# Nanobody replacements against a gammaproteobacterial coiled-coil protein

The site on this coiled coil domain-containing protein from Gammaproteobacteria posed a mixed chemical problem. Its helices placed aliphatic side chains among acids, lysines and polar groups, so a binder had to cover nonpolar surface while accommodating charges that prefer water. All structures and binding outcomes here were computed by a model, and none was measured.

Target sequence: MSKSRDQMVAAIKAQLDETNEMLDDLEKKASKASSDAQAKYEEQIAKLQKQSEEVQTKLTEMAKAGEESWRELLAEAEKMRDAFIHSINYFRSQL

Starting nanobody (VHH): DVQLVESGGGLVQPGGSLRLSCAASESIFPRAMMAWYRQGPGEQRELVAVIYGEDGTNYADSVKGRFTISRDNAKNMVYLLMSNLRPEDTAVYYCNRFGEEPWGQGTQVTVSS

Modelled complex:
């Protein structure tokens, strides 16, 4: 395994894990919201869960990729990670 | 720290099957990426299978269609069902949180006639 690829995968995974913990906390807070608000929050949480899975899929592709192709996947993974973090922070501001 | 202990390896004939188990010392985050890796003699450790989210799985091309990763979060277990084993599947198999240190002892799988 390439040490540079593995280091980049680990860095993105660490941010993903931290962001997923925030998502878990938001799920808990949303479950305590009024019944009128819960359906709206559940829809938003489902979208965030899908974004998390997309980052995880990309990380898996990077971990499998050869030396020439993983760097292209890195840029895509970073963009997806940033979008996920942004979406989490936006949702937090709505609560 | 969560400790991950691999088990279920052994000696098996070509074409045979084994199920590997990975026991976690405490509850693992339900959406955590969990993976099986393997390292053959003189080889680099390679990703074999990963499970993520609710149903997401991915496999190395060399094992696709023959291996199945699964988990039981209530029991803090991850499994690797290996079917139609080949001599080239001989390796130490490691269960891991997608590349996080430290690595466990692993469990040896030997496929030989």
């Amino acid at each position: 395994m390439s040490k540079s690829r593995d280091q980049m995968v680990a860095a993105i995974k660490a941010q993903l894990d931290e962001t997923n913990e925030m998502l878990d906390d938001l799920e808990k807070k949303a479950s305590k919201a009024s019944s009128d608000a819960q359906a709206k929050y559940e829809e938003q949480i489902a979208k965030l869960q899908k974004q998390s899975e997309e980052v995880q899929t990309k990380l898996t592709e990077m971990a499998k990729a050869g030396e020439e192709s993983w760097r292209e996947l890195l840029a895509e993974a970073e963009k997806m990670r940033d979008a996920f973090i942004h979406s989490i922070n936006y949702f937090r501001s709505q609560l | 720290d969560v400790q991950l202990v691999e088990s279920g390896g052994g000696l098996v004939q070509p074409g045979g099957s084994l199920r590997l188990s990975c026991a976690a010392s405490e509850s693992i985050f339900p959406r955590a990426m969990m993976a099986w890796y393997r390292q053959g003699p003189g080889e680099q450790r390679e990703l074999v299978a990963v499970i993520y989210g609710e149903d997401g799985t991915n496999y190395a091309d060399s094992v696709k269609g023959r291996f199945t990763i699964s988990r039981d979060n209530a029991k803090n277990m991850v499994y690797l069902l290996m079917s139609n084993l080949r001599p080239e599947d001989t390796a130490v198999y490691y269960c891991n949180r997608f590349g996080e240190e430290p690595w466990g002892q692993g469990t040896q799988v030997t496929v030989s006639s």

Numbering runs sequentially along each chain, not by an antibody scheme. Every replacement was made in the binder, on the incumbent, meaning the best design so far. Target residues are always identified as such.

## p.Arg97Tyr and p.Phe98Val

Against the starting nanobody, p.Arg97Tyr with p.Phe98Val likely lost heavily on binding. In CDR3, Arg97 had sat near the like-charged target Lys13, while Phe98 had rested against target Lys13, Leu59 and Ala63. The variant could not be placed reliably. Losing the ring may have outweighed any relief of repulsion.

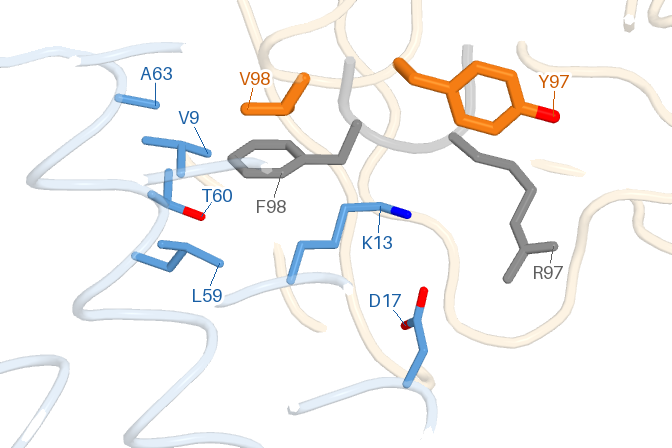
Replacements p.Arg97Tyr and p.Phe98Val, with old side chains gray, new ones orange, and target residues including Lys13, Leu59 and Ala63 blue. Each close-up shows one of several predicted models, with close polar atoms joined by dashes; the text follows the consensus of the predictions, so the two can differ.

## p.Met33His and p.Phe98Ser

Modelling p.Met33His with p.Phe98Ser suggested much poorer binding. Met33 in CDR1 had lain against target Gln56 and Leu59, sharing the leucine with Phe98. No dependable complex emerged, plausibly because polar side chains covered this nonpolar patch badly.

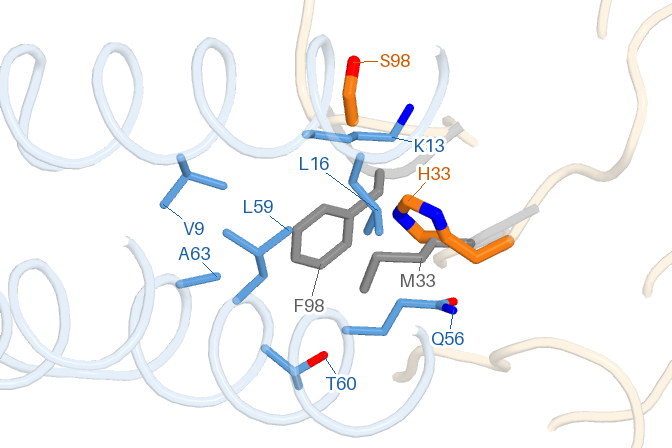
Replacements p.Met33His and p.Phe98Ser overlaid on the earlier pose, with target Lys13, Gln56 and Leu59.

## p.Phe29Leu and p.Glu100Tyr

The design with p.Phe29Leu and p.Glu100Tyr underperformed the incumbent in predicted binding. Phe29 in CDR1 had contacted target Asn20, and Glu100 in CDR3 had formed a salt bridge with target Lys13, close to target Asp17. Tyrosine could not supply that ion pair, though the uncertain new pose left the cause open.

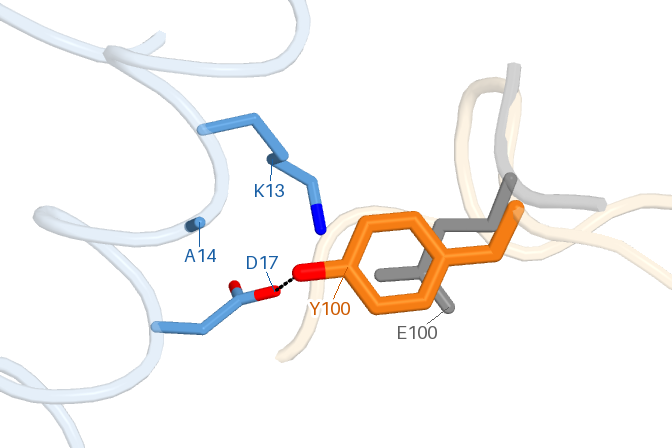
Replacement p.Glu100Tyr with target Lys13, Ala14 and Asp17.

## p.Arg31Ile and p.Phe98Trp

Under p.Arg31Ile and p.Phe98Trp, the interaction was predicted to be strongly disfavoured. Arg31 in CDR1 had touched target Asn20 and formed salt bridges with target Asp24 and Glu27. Isoleucine removed that charge and tryptophan enlarged the CDR3 ring. Either might explain why no convincing arrangement was found.

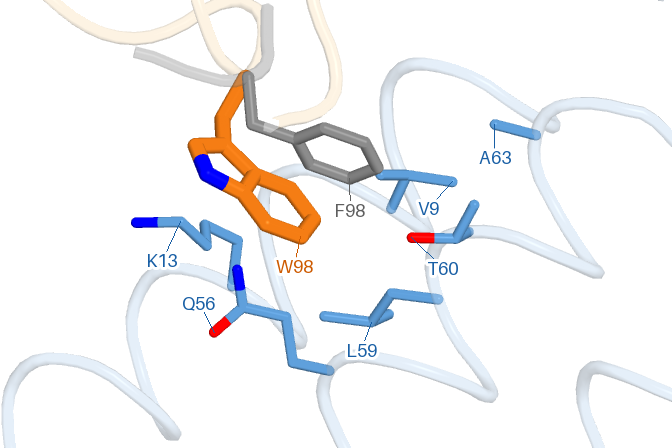
Replacement p.Phe98Trp with target Val9, Lys13, Leu59 and Ala63.

## p.Glu54His and p.Gly56Ile

Given p.Glu54His and p.Gly56Ile, the model expected improved binding. In CDR2, Glu54 had only grazed target Glu53, and Gly56 had lacked a steady partner. His54 now hydrogen-bonded to that glutamate, including through backbone, and Ile56 packed against it. Removing an acid beside an acid and adding nonpolar surface could each have helped. This design became the incumbent.

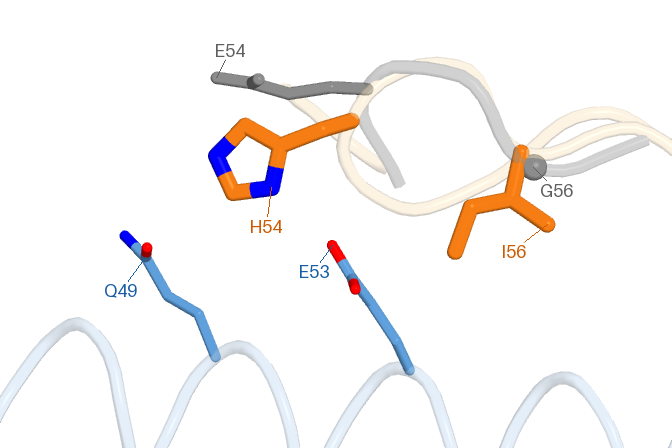
Replacements p.Glu54His and p.Gly56Ile with target Gln49 and Glu53.

## p.Arg31Lys and p.Phe98Leu

Against the incumbent, p.Arg31Lys with p.Phe98Leu likely came close to a tie on binding. Lys31 kept the salt bridges to target Asp24 and Glu27, and Leu98 still met target Val9, Lys13 and Leu59, though not Ala63. Elsewhere Phe29 and Met33 gained packing, and His54 lost a hydrogen bond. Conserving charge and hydrophobicity apparently sufficed, but neither replacement was carried forward.

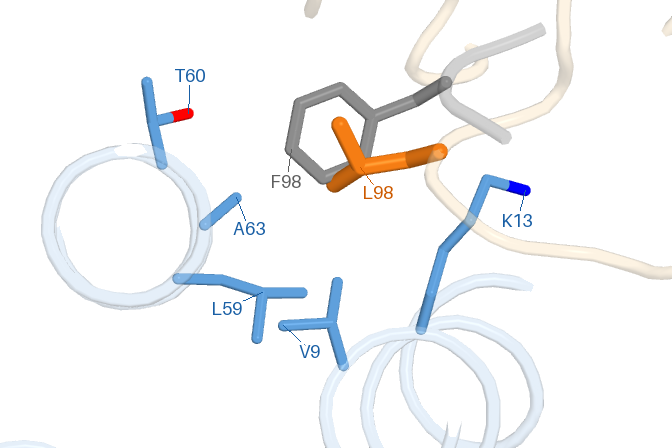
Replacement p.Phe98Leu with target Val9, Lys13, Leu59 and Ala63.

## p.Gly99Ala and p.Glu100Gln

Modelling p.Gly99Ala with p.Glu100Gln suggested better binding. Ala99 reached target Ala10, where glycine had made no lasting contact. Gln100 traded the salt bridge with target Lys13 for a hydrogen bond and removed a negative charge near target Asp17, while Met33 gained contact with the same lysine. A neutral amide may have suited these mixed charges. Both replacements joined the incumbent.

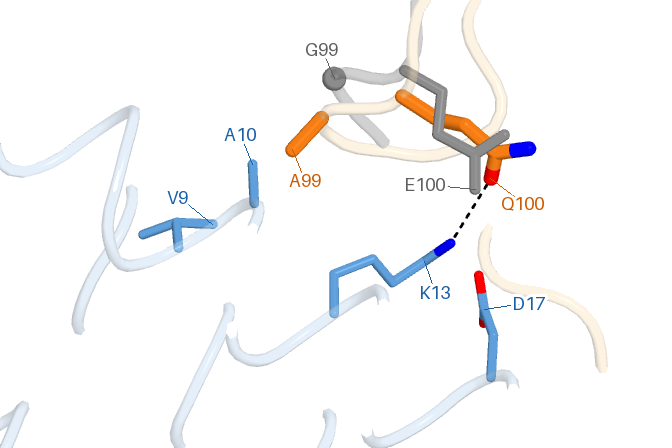
Replacements p.Gly99Ala and p.Glu100Gln with target Ala10, Lys13 and Asp17.

## p.Tyr52Trp and p.Tyr59His

Predicted binding with p.Tyr52Trp and p.Tyr59His fell far below the incumbent's. In CDR2, Trp52 still lay on target Gln56 and Thr57 but lacked tyrosine's hydrogen bond to the threonine. His59 only brushed target Lys64, losing a backbone hydrogen bond. His54 and Gln100 also lost their hydrogen bonds, suggesting a wider disturbance.

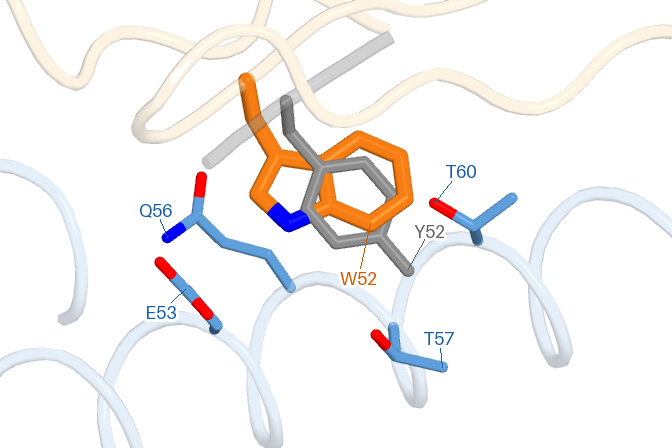
Replacement p.Tyr52Trp with target Gln56 and Thr57.

## p.Arg31Glu and p.Asn58Ser

With p.Arg31Glu and p.Asn58Ser, the computed interaction was heavily disfavoured. Arg31 had paired with target Glu27, and Asn58 in CDR2 had contacted target Thr60 and hydrogen-bonded to target Lys64. The new geometry was unreliable, but an acid facing acids would be expected to repel, and serine may have been too short.

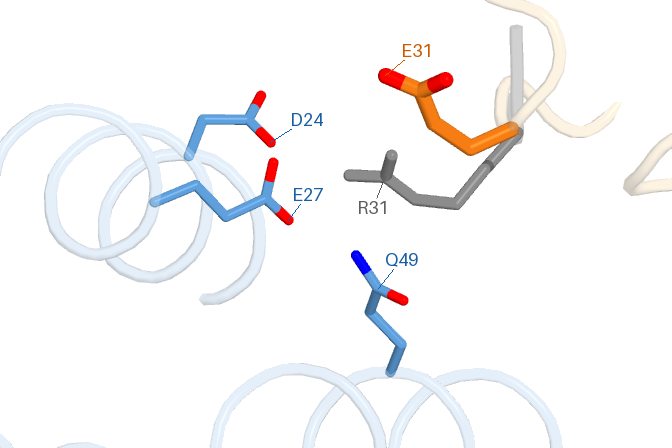
Replacement p.Arg31Glu overlaid on the earlier pose, with target Asp24 and Glu27.

## p.Val50Trp and p.Tyr59Arg

Given p.Val50Trp and p.Tyr59Arg, the model expected greatly diminished binding. Val50 in CDR2 had sat against target Thr60, and Tyr59 had made a backbone hydrogen bond with target Lys64. Without a trustworthy pose, crowding by tryptophan and repulsion between arginine and that lysine remained only possibilities.

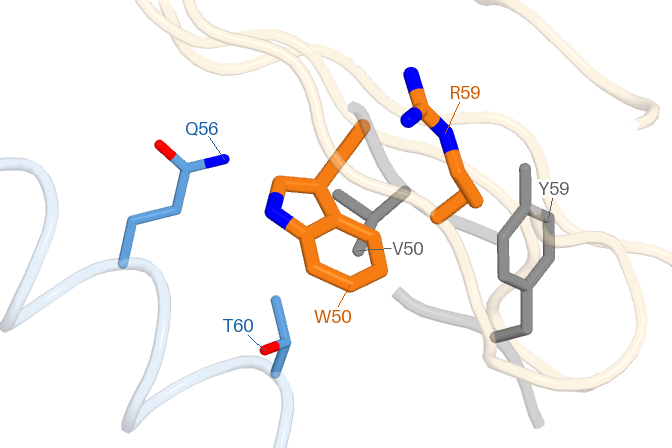
Replacements p.Val50Trp and p.Tyr59Arg with target Gln56 and Thr60.

## p.Tyr59Asp and p.Phe98Ile

Against the incumbent, p.Tyr59Asp with p.Phe98Ile likely lost on binding. Asp59 preserved the backbone bond to target Lys64. Phe98, however, had spanned target Val9, Lys13, Leu59, Thr60 and Ala63, and Ile98 kept only the lysine, perhaps because its branched shape fitted less well than leucine's. His54 and Gln100 each lost hydrogen bonding, and new packing by Leu47 and Ala99 evidently did not compensate.

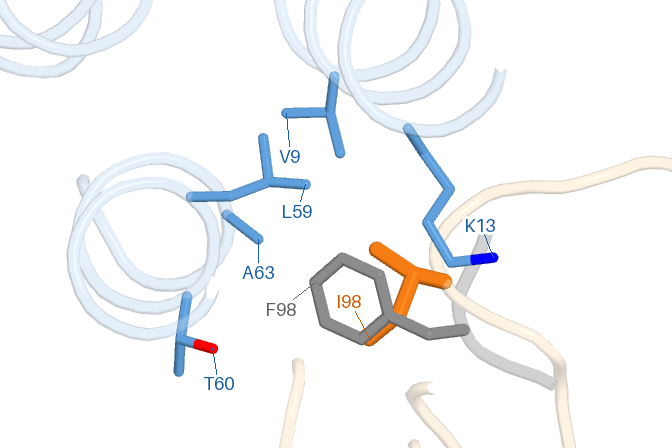
Replacement p.Phe98Ile with target Val9, Lys13, Leu59 and Ala63.

## p.Arg31Ile and p.Gly53Arg

Modelling p.Arg31Ile with p.Gly53Arg suggested far poorer binding. Isoleucine could not reproduce the salt bridge from Arg31 to target Glu27. Gly53 in CDR2 had skimmed target Glu53 and Gln56, where arginine may have lacked room. The model gave no reliable structure to check either idea.

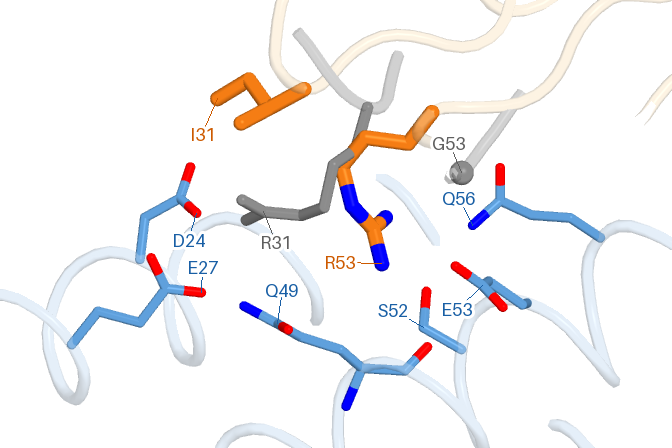
Replacements p.Arg31Ile and p.Gly53Arg overlaid on the earlier pose, with target Glu27, Glu53 and Gln56.

## p.Ile56Phe and p.Tyr59Val

The design with p.Ile56Phe and p.Tyr59Val greatly underperformed the incumbent in computed binding. Phe56 contacted target Glu53 as isoleucine had, but Val59 lost the backbone bond to target Lys64. His54 also lost a hydrogen bond, although Arg31 gained packing on target Asn20 and Leu23. Weakened polar contacts along CDR2 were a plausible cause.

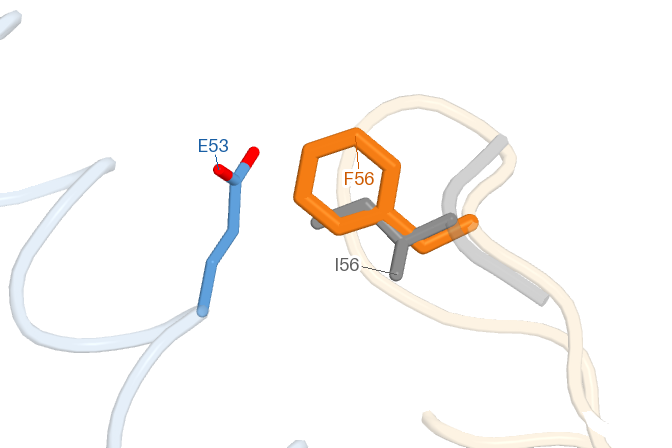
Replacement p.Ile56Phe with target Glu53.

## p.Tyr52Arg and p.Phe98Tyr

Under p.Tyr52Arg and p.Phe98Tyr, the interaction was predicted to be sharply disfavoured. Arginine removed the ring that had covered target Gln56 and Thr57, and Tyr98 added a hydroxyl that may have been costly to bury near target Val9 and Leu59. The variant's placement remained uncertain.

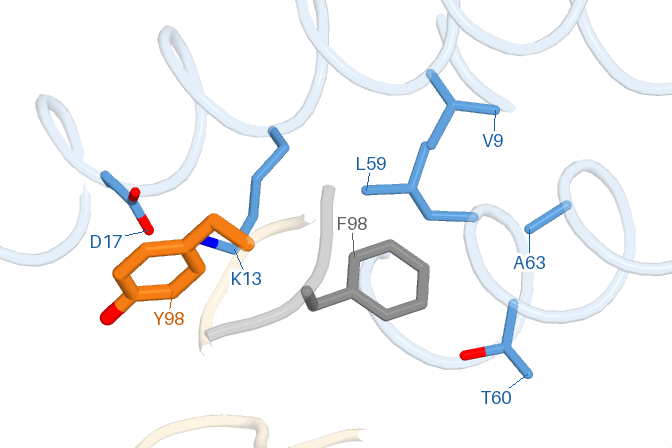
Replacement p.Phe98Tyr overlaid on the earlier pose, with target Val9, Lys13 and Leu59.

## p.Arg31Phe and p.Phe98Trp

Given p.Arg31Phe and p.Phe98Trp, the model expected severely diminished binding. The nanobody adopted a different pose. Phe31 met target Gln38 and Glu42, with a backbone hydrogen bond to target Gln49, while Trp98 lay on target Asn20, Ser52 and Glu53. These contacts apparently substituted poorly for the former salt bridge and nonpolar patch.

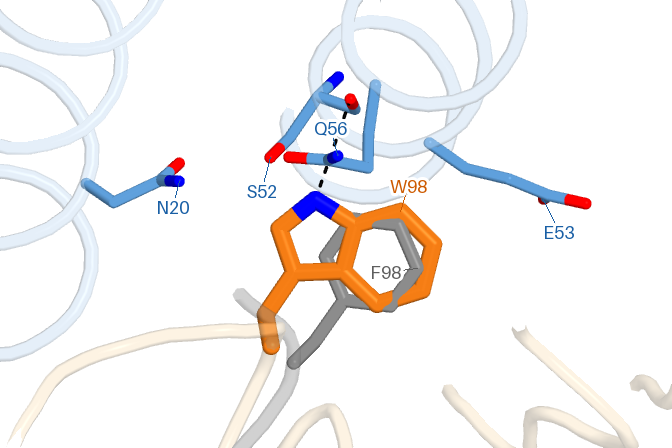
Replacement p.Phe98Trp with target Asn20, Ser52 and Glu53, the old binder overlaid on the new pose.

## p.Phe29Asp and p.Gly53Asn

Against the incumbent, p.Phe29Asp with p.Gly53Asn likely won on binding. Unlike glycine, Asn53 packed against target Glu53 and hydrogen-bonded to it, while His54 gave up its bonds there. Arg31 gained a backbone hydrogen bond to target Gln56. Asp29 put a like charge near target Asp24, which Phe29 had scarcely touched, so its contacts did not explain the gain. Both replacements were carried forward.

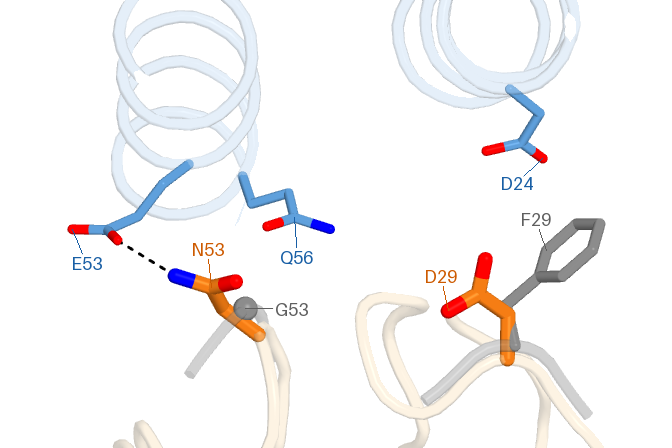
Replacements p.Phe29Asp and p.Gly53Asn with target Asp24, Glu53 and Gln56.

## p.Asp29Arg and p.Met33His

Modelling p.Asp29Arg with p.Met33His suggested much weaker binding. Despite its complementary charge, Arg29 hardly engaged target Asp24. His33 kept contact with target Gln56 but exchanged target Lys13 for Leu16. Arg31 shifted partners, Asn53 lost its hydrogen bond and Ala99 left target Ala10, suggesting that the fit had changed across the loops.

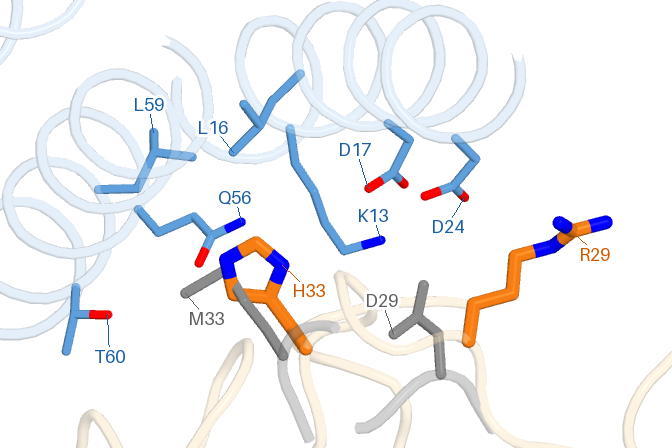
Replacements p.Asp29Arg and p.Met33His with target Lys13, Leu16, Asp24 and Gln56.

## p.Asn53His and p.Ala99Ile

Predicted binding with p.Asn53His and p.Ala99Ile trailed the incumbent's by a wide margin. His53 made a backbone hydrogen bond to target Gln56 in place of asparagine's contacts with target Glu53. Ile99 lay against target Asp6 instead of Ala10. Either larger side chain may have outgrown its space.

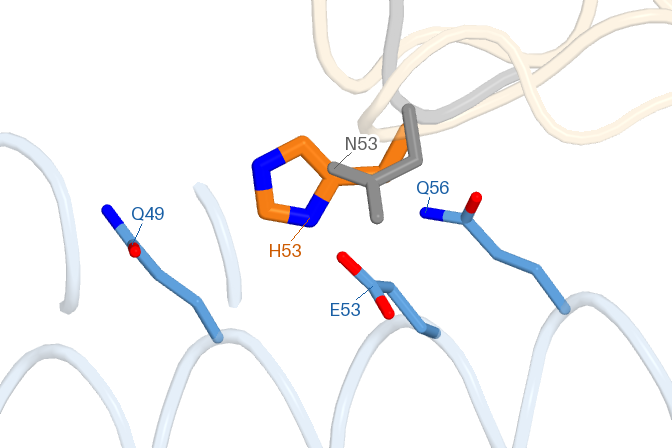
Replacement p.Asn53His with target Gln49, Glu53 and Gln56.

## The resulting nanobody

The best design overall carried p.Phe29Asp, p.Gly53Asn, p.Glu54His, p.Gly56Ile, p.Gly99Ala and p.Glu100Gln. Its predicted binding was far better than the starting nanobody's, and its interface was modelled with confidence.

Final sequence: DVQLVESGGGLVQPGGSLRLSCAASESIDPRAMMAWYRQGPGEQRELVAVIYNHDITNYADSVKGRFTISRDNAKNMVYLLMSNLRPEDTAVYYCNRFAQEPWGQGTQVTVSS

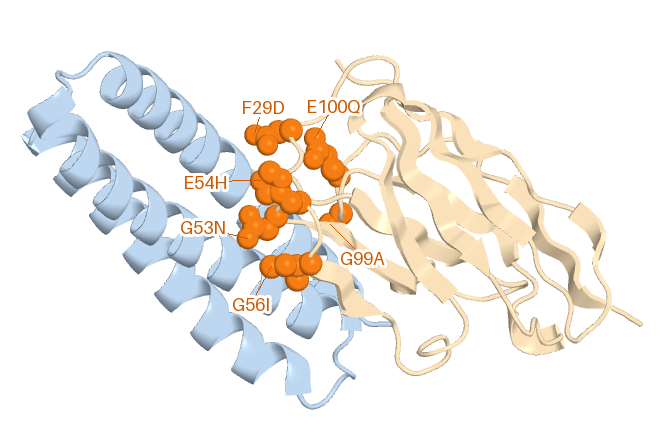
The whole final complex, with the target pale blue, the binder pale orange and side chains that differ from the start as orange spheres.

## What this target wanted

Because replacements came in pairs, preferences at single positions were inferences. The predictions favoured phenylalanine at binder position 98, over target Val9, Lys13, Leu59, Thr60 and Ala63, and a positive charge at binder position 31, facing target Asp24 and Glu27. Leucine and lysine, respectively, were tolerated together.

In CDR2 they favoured Asn53 and Ile56 against target Glu53, alongside His54, and the retention of Val50, Tyr52, Asn58 and Tyr59 along the stretch from target Gln56 to Lys64. Near target Ala10 and Lys13, they preferred small Ala99, neutral Gln100 and flexible, nonpolar Met33.

The predictions argued against removing the binder's charge at 31, placing polar, beta-branched or larger residues at 98, using histidine at 33, replacing Tyr52 or Tyr59, and putting bulky side chains at 50, 53 or 99.